Interviewer: The target is a bacterial ArsR family transcriptional regulator, or possibly one domain of it. Its sequence is: MNTRNMILICKALSDTKRLEIVQILSDGEKCGCKILDKFNITQPTLSHHMKILVDCGLVNDRKEGKWHHYSLNKKVIREASSFIEALGK

The binder is a 122-residue nanobody, numbered sequentially rather than by an antibody scheme. It starts as: EVQLLESGGGEVQPGGSLRLSCAASGSTSNILADSWYRQAPGKQREWVSTIGLFGQTKYAESVKGRFTISRDNAKNTLYLQMSSLRAEDTAVYYCARRAFSPYNPSGTEEYWGQGTLVTVKP

The predicted pose of the binder on its target:
Amino acid sequence: MNTRNMILICKALSDTKRLEIVQILSDGEKCGCKILDKFNITQPTLSHHMKILVDCGLVNDRKEGKWHHYSLNKKVIREASSFIEALGK
Amino acid sequence: EVQLLESGGGEVQPGGSLRLSCAASGSTSNILADSWYRQAPGKQREWVSTIGLFGQTKYAESVKGRFTISRDNAKNTLYLQMSSLRAEDTAVYYCARRAFSPYNPSGTEEYWGQGTLVTVKP
């Protein structure tokens, strides 16, 4: 994990909705429909947030037909965690 | 400020191969992802492939197993290796670069190249 990538991860998480989405995904893969229901937001709004989270690598998008299933990318999460932990040593 | 220039298009026989390049210039500080799109005559532009911040790749179902996206960060260049080409792959191919907006921290901007033509002929 380099500094530029860490800055971009932080930018992706610096939005209230995106952070809440990541928290919901922390206990397992969820379909986009579950995320929509949880937040009572529109599909275009969800698509905007998920595209950022997927592009930055925090979230995996598994397409099954027309359905999208989202999960956290644990490797990227661990790399970001290690970066922050190293700052505290 | 980001500028993108595609190259490598041309005519090819069915089953042939081409490698497209997209030379980028400008700042890379806010770049989230790079993509290829294509537009056949009389059709809407369609997404082909994306490579994300950590190199993770995604492909449209129509090109899976035949196309490979890659990126050379040192050269600031995006590639699309196309193989097993078919007539339906005939299109103008565009590269696109997606970044966080410098003006709206919740938003993104998308930068586009001018396109390169790929023609698959019998």

Where is the site?

Designer: It is mostly helical, spanning target residues from R4 to A12 and from H48 to C56, with G57, N60, N73 and V76 alongside. Every structure and binding outcome here is a computational prediction, not a measurement. Each trial is compared with the baseline, the best design so far.

Interviewer: Binder F54, in CDR2, rests against target M1, N5, I9, C56 and V76. Good or bad for binding: F54→V?

Designer: Very bad, by prediction. The variant has no reliable pose on the target. Valine probably covers too little of this largely nonpolar patch, at least with the rest of the binder as it stands.

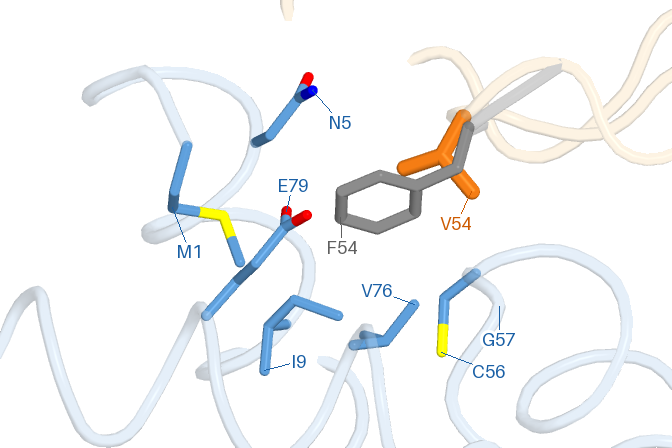
Binder F54→V laid onto the earlier pose, with the old side chain gray, the new one orange and target residues, including I9, C56 and V76, blue. The close-ups each come from a single predicted structure, whose polar contacts are dashed; only those that persist from model to model count as bonds in the text.

Interviewer: Binder F100, in CDR3, contacts target L8, K11, A12 and I52. How does F100→L look for binding, combined with the same F54→V?

Designer: Poor; predicted binding deteriorates sharply, again without a credible pose. F54→V is damaging enough alone, so this says little about the leucine.

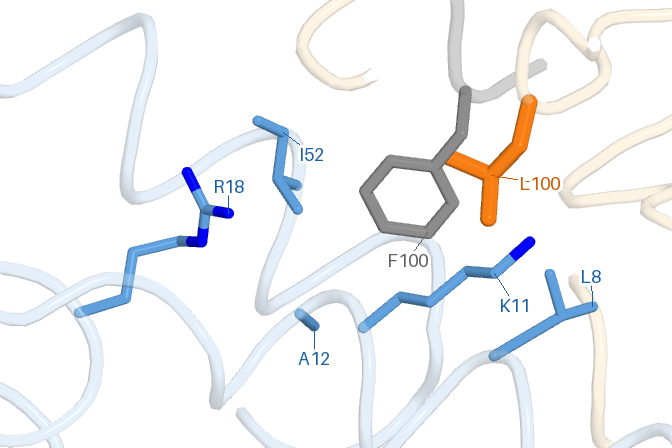
Binder F100→L beside target L8, K11, A12 and I52.

Interviewer: Binder Q56, in CDR2, hydrogen-bonds to the backbone of target V54 and D55. How does Q56→K plus binder F54→V stack up against the baseline?

Designer: Behind it in predicted binding, and its placement is uncertain. The drop is smaller than with F54→V alone, so lysine may compensate in part.

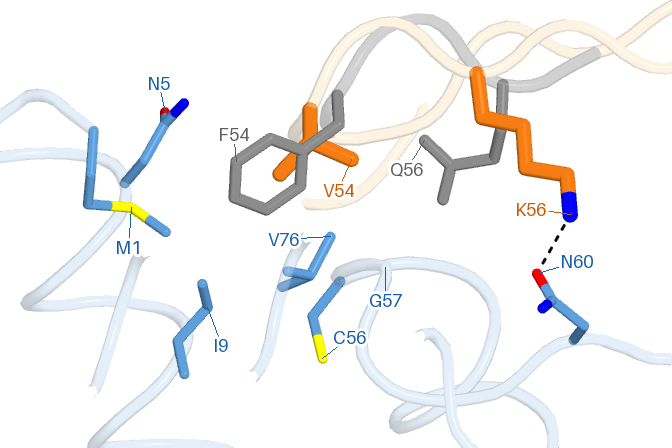
Binder F54→V and Q56→K near target I9, C56, N60 and V76.

Interviewer: Binder G52, in CDR2, grazes target D55. Binder R98, in CDR3, forms a salt bridge with D55 and lies against target K51 despite their like charges. Does binding get worse or better with G52→N and R98→K?

Designer: Much worse, the predictions suggest, with no clear pose. Lysine keeps the charge but lacks arginine's flat, branched hydrogen-bonding tip, which may suit D55. The trial cannot separate the swaps, though.

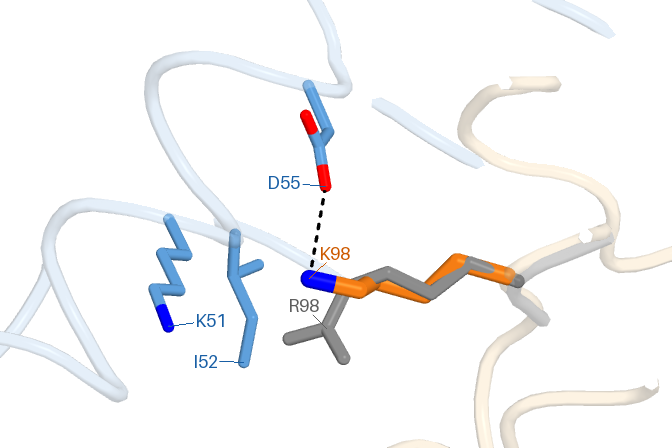
Binder R98→K beside target K51, I52 and D55.

Interviewer: Give me a call on Q56→T, replacing the binder glutamine that reaches the target's backbone: keep, cut, or indifferent?

Designer: Cut; computed binding worsens greatly, and no dependable pose emerges. Threonine may be too short to reach that backbone, or its branching may disturb the loop.

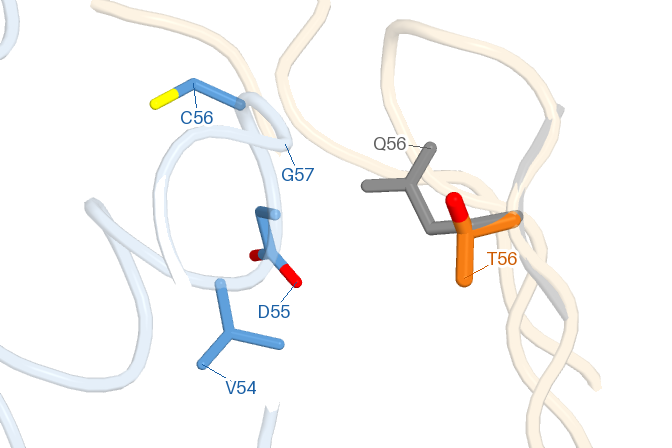
Binder Q56→T laid onto the earlier pose, near target V54, D55, C56 and G57.

Interviewer: Binder K58, in CDR2, only brushes target V54 and D61. Is K58→M good or bad for binding?

Designer: Bad, by a large predicted margin, with the pose unresolved. Methionine is similar in length but neutral, so attraction to the acidic D61 may matter more than the light contact suggests.

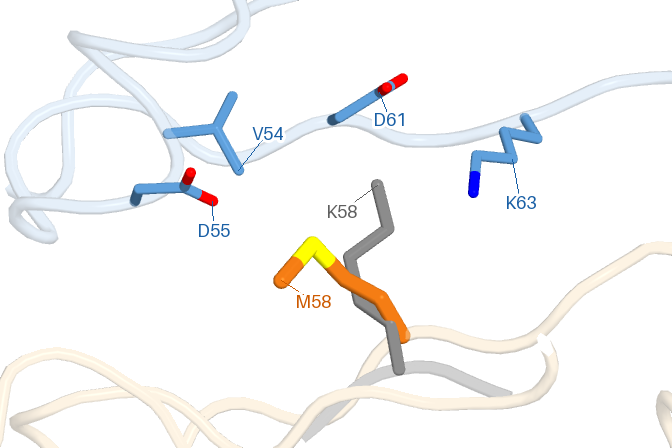
Binder K58→M near target V54, D55, D61 and K63.

Interviewer: Binder G52 just reaches target D55, while binder E109, in CDR3, has no lasting target contact. How do G52→N and E109→T look?

Designer: Promising: predicted binding improves, and both swaps enter the baseline. Binder N52 sits against target D55, while T109 still lacks a regular partner. Binder Q56 trades its bonds to the target's backbone for a hydrogen bond to target N73. Filling space beside D55 may help, but so might removing the glutamate.

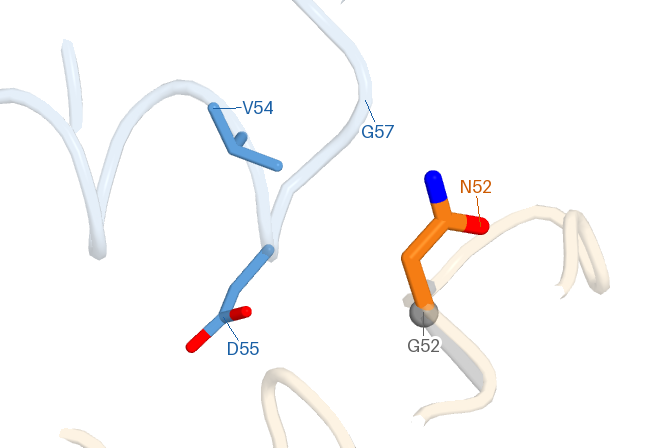
Binder G52→N beside target V54, D55 and G57.

Interviewer: In the binder's CDR1, S29 skims target R4 and L8, and L32 leans on target C56. How does S29→W with L32→S compare with the baseline?

Designer: Far behind on modelled binding, with no trustworthy pose. Serine gives up leucine's nonpolar bulk, and tryptophan may crowd the edge of the site. Either could be responsible.

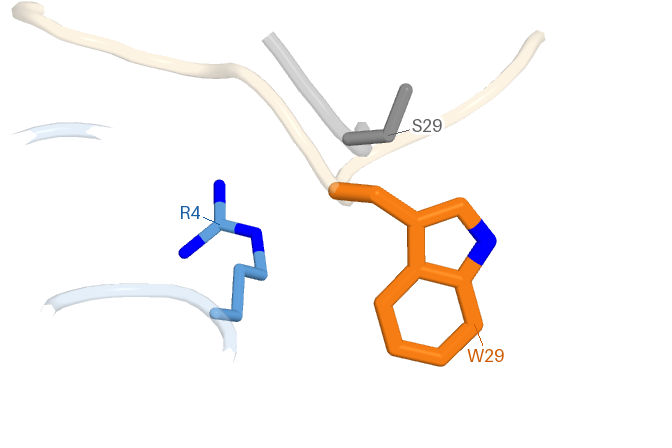
Binder S29→W laid onto the earlier pose, beside target R4.

Interviewer: Binder D34, in CDR1, makes no consistent contact with the target. Is binding worse or better with D34→S?

Designer: Better, according to the prediction, so it carries forward. S34 has no lasting contact either, but binder S29 and I31 gain backbone hydrogen bonds to target R4, and binder L32 now meets target L8. The effect looks indirect: a smaller, uncharged residue may let CDR1 settle closer to the target.

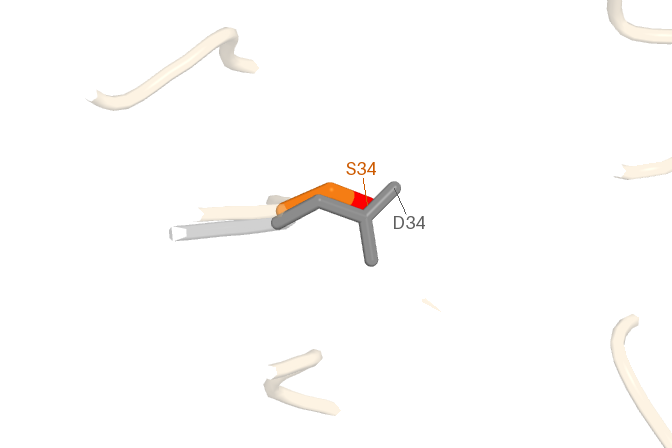
Binder D34→S, with no target residue close enough to draw.

Interviewer: Binder L32 lies against target L8, D55 and C56, and binder Q56 hydrogen-bonds to target N73. Your call on L32→V with Q56→Y: keep, cut, or indifferent?

Designer: Cut; predicted binding falls steeply, and the placement is unreliable. Valine may not reach as far as leucine, and tyrosine may be too bulky for glutamine's spot, but neither is tested alone.

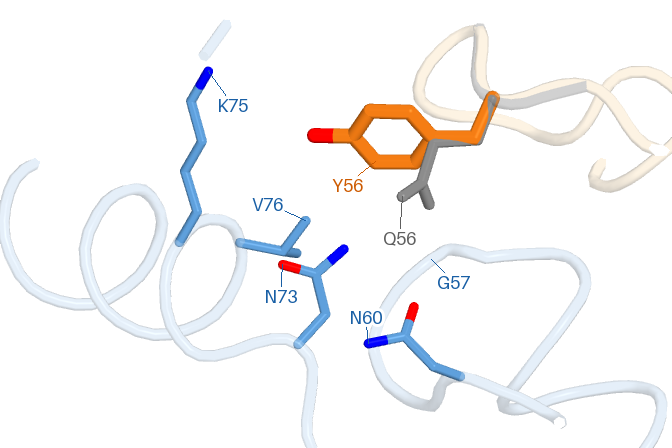
Binder Q56→Y laid onto the earlier pose, near target G57, N60, N73 and V76.

Interviewer: Binder N52 touches target D55, and binder F54 covers target M1, I9, C56 and V76. Good or bad: N52→L with F54→V?

Designer: Good; expected binding improves, and this becomes the baseline. Binder L52 stays against target D55, while the new valine retains only target V76. Binder S29 loses its hydrogen bond to target R4, binder K58 its bond to the backbone of target D61, and binder L32 its contact with target C56.

The contacts don't explain the gain. Still, the valine that hurts the starting design is acceptable here, so its effect apparently depends on the surrounding sequence.

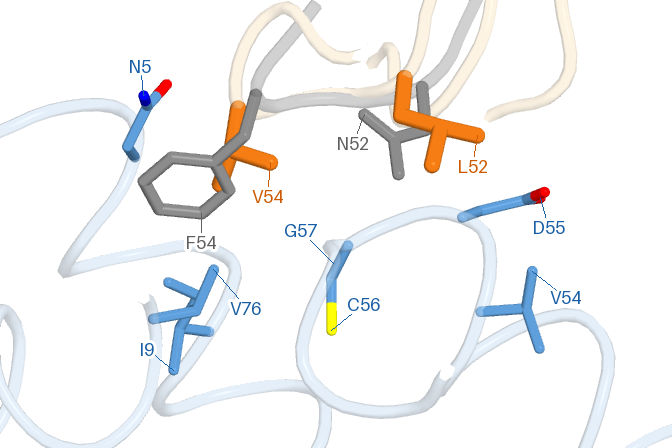
Binder N52→L and F54→V near target I9, D55, C56 and V76.

Interviewer: Binder L32 meets target L8 and D55. Binder L53, in CDR2, nestles among target N5, L8 and C56, and its backbone hydrogen-bonds to that of D55. How do L32→F and L53→F look?

Designer: Poor; computed binding deteriorates badly, with no convincing pose. Both positions stay nonpolar, so I suspect that one or both rings are too large for the space around target L8.

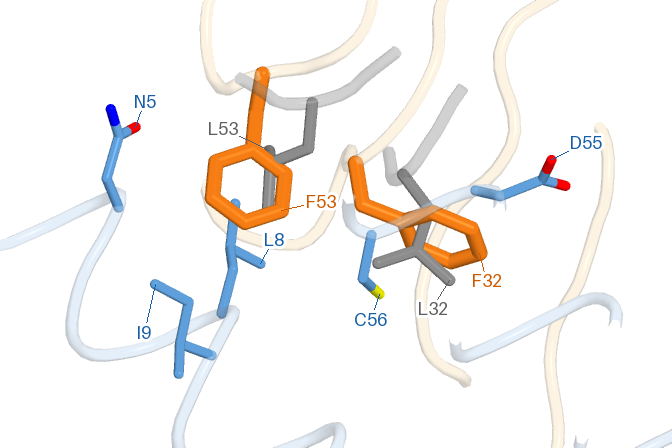
Binder L32→F and L53→F beside target N5, L8, D55 and C56.

Interviewer: Binder A33, in CDR1, sits against target D55, as does its neighbour L32. How does L32→K with A33→H stack up?

Designer: Well behind the baseline in predicted binding, and without a settled pose. Positive charge near D55 is apparently not enough. Lysine may suit the nonpolar target L8 poorly, or histidine may not fit where alanine does.

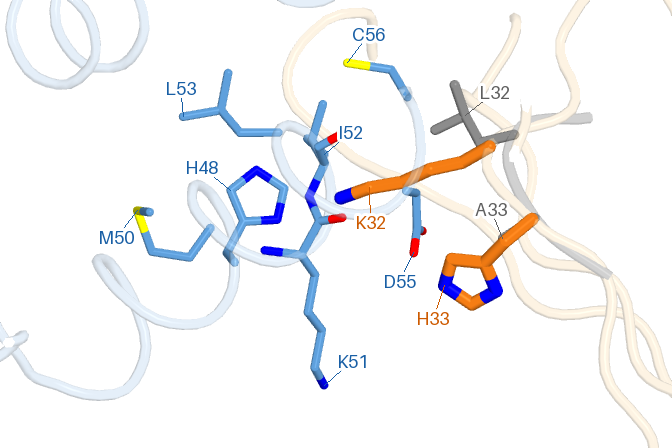
Binder L32→K and A33→H laid onto the earlier pose, near target K51, I52, D55 and C56.

Interviewer: In CDR1, binder S29 grazes target R4 and L8, and binder N30 brushes target L8 and K11. Does binding get worse or better with S29→W and N30→Q?

Designer: Much worse, by prediction. Yet W29 lies against R4 and makes a backbone hydrogen bond to it, while Q30 hydrogen-bonds to K11. These added contacts leave the loss unexplained.

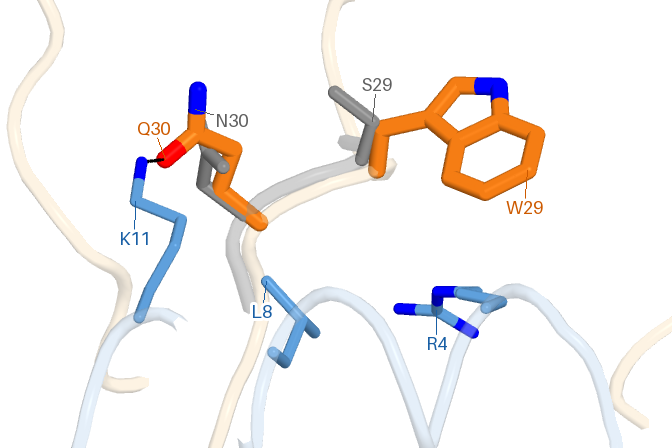
Binder S29→W and N30→Q beside target R4, L8 and K11.

Interviewer: Binder L52 rests on target D55, and binder F100 on target L8, K11, A12 and I52. Keep, cut, or indifferent: L52→N with F100→L?

Designer: Indifferent; modelled binding is about flat, so the baseline stays. N52 still touches D55 and adds a hydrogen bond to the backbone of target V54, while L100 keeps only K11 and I52. Binder V54 now meets target G57, binder Q56 hydrogen-bonds to target N60, and binder K58 to the backbone of target D61. Gains around CDR2 may offset the smaller side chain in CDR3.

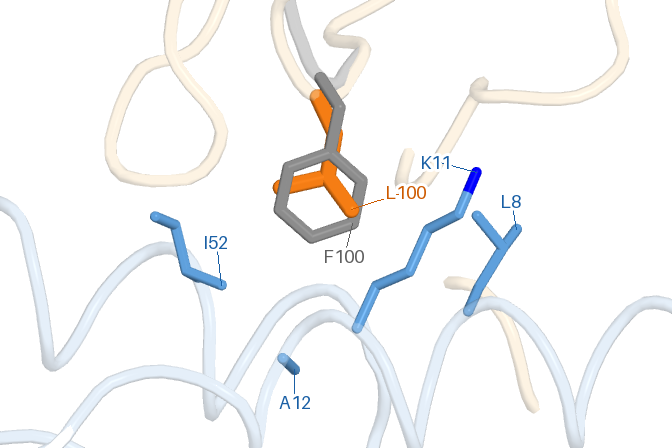
Binder F100→L beside target L8, K11, A12 and I52.

Interviewer: Take binder L32 by itself, against target L8 and D55. Good or bad for binding: L32→E?

Designer: Very bad in the prediction, with no believable pose. Glutamate would put a negative charge beside both an aspartate and a leucine, which suggests that this position needs a nonpolar side chain.

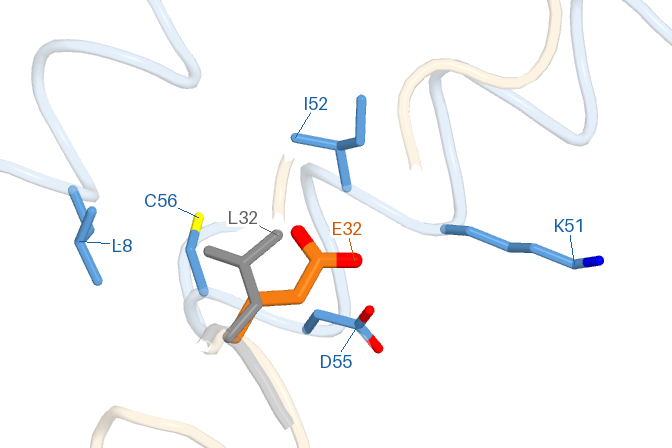
Binder L32→E laid onto the earlier pose, near target L8, I52, D55 and C56.

Interviewer: Binder L52 touches target D55, while binder L53 bonds to its backbone and contacts target N5, L8 and C56. How do L52→I and L53→V look?

Designer: Poor; expected binding deteriorates. I52 stays on D55, and V53 keeps L8 and C56 but loses N5 and the backbone hydrogen bond. Binder L32 picks up target C56, and binder V54 target G57. Both new side chains branch close to the backbone, which may shift the loop and break that bond.

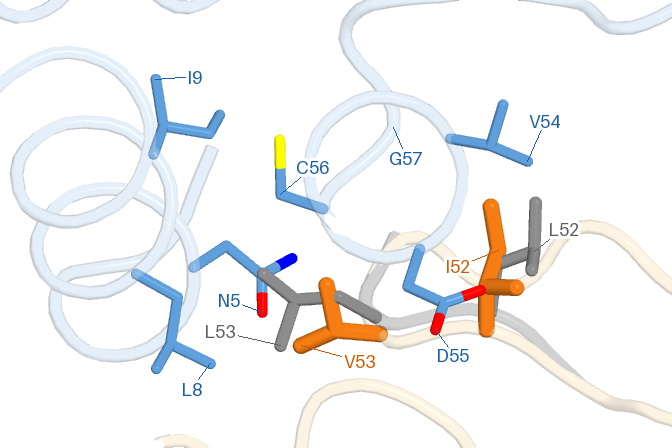
Binder L52→I and L53→V near target N5, L8, D55 and C56.

Interviewer: Binder N30 skims target L8 and K11, and binder S106, in CDR3, makes a backbone hydrogen bond to target H48. How does N30→D with S106→G compare with the baseline?

Designer: Roughly level on predicted binding, so neither carries forward. D30 forms a salt bridge with K11, and G106 keeps the bond to H48, which needs no side chain. Binder F100 loses target A12. A salt bridge at the rim may add little because water competes for both charges.

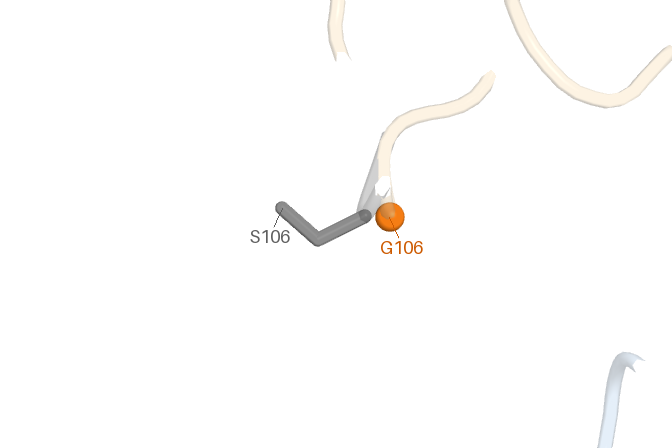
Binder S106→G, with no target residue close enough to draw.

Interviewer: Binder A33 touches target D55, and binder R98 lies along target K51 and D55, forming a salt bridge with the latter. Is binding worse or better with A33→Y and R98→Y?

Designer: Far worse, the predictions suggest, and the pose is uncertain. Tyrosine cannot make the salt bridge, and two large rings may crowd D55. The swaps' separate effects are unknown.

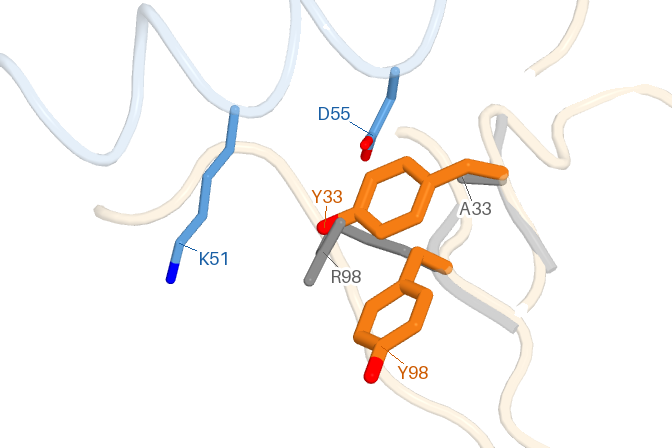
Binder A33→Y and R98→Y laid onto the earlier pose, beside target K51 and D55.

Interviewer: Which design is best overall?

Designer: The one carrying D34→S, G52→L, F54→V and E109→T relative to the start. Its predicted binding is far better than the starting design's, with moderate confidence in the modelled interface. Its sequence is: EVQLLESGGGEVQPGGSLRLSCAASGSTSNILASSWYRQAPGKQREWVSTILLVGQTKYAESVKGRFTISRDNAKNTLYLQMSSLRAEDTAVYYCARRAFSPYNPSGTTEYWGQGTLVTVKP

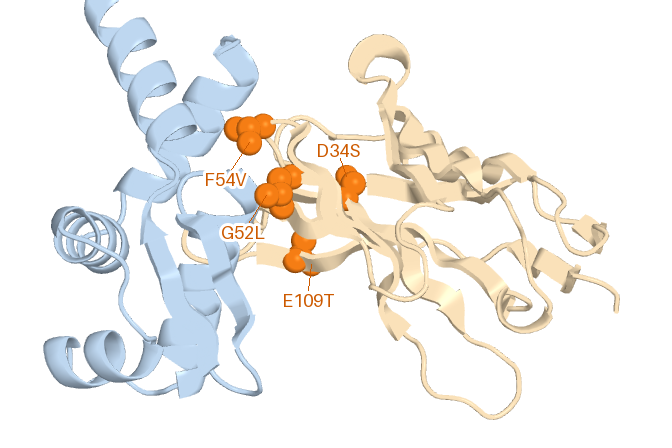
The whole final complex, with the target pale blue, the binder pale orange and the side chains that differ from the start as orange spheres.

Interviewer: What does this target want from a binder?

Designer: The predictions favor a snug fit around target D55 and L8. On the binder, that means leucines at 32 and 53, a small residue at 33, and arginine at 98 for the salt bridge, along with the backbone bond from L53 to D55. Binder F100 and T108 cover target I52, though leucine at 100 is tolerated alongside asparagine at 52.

They also favor serine over aspartate at binder position 34, and keeping Q56 and K58. Position 54 depends on context: the starting design prefers phenylalanine, while the best pairs valine with leucine at 52.

They argue against charge at binder position 32 and, on the weaker evidence of paired swaps, against bulky rings at 29, 32, 33 and 53, shortening the leucines at 32 and 53, or replacing R98.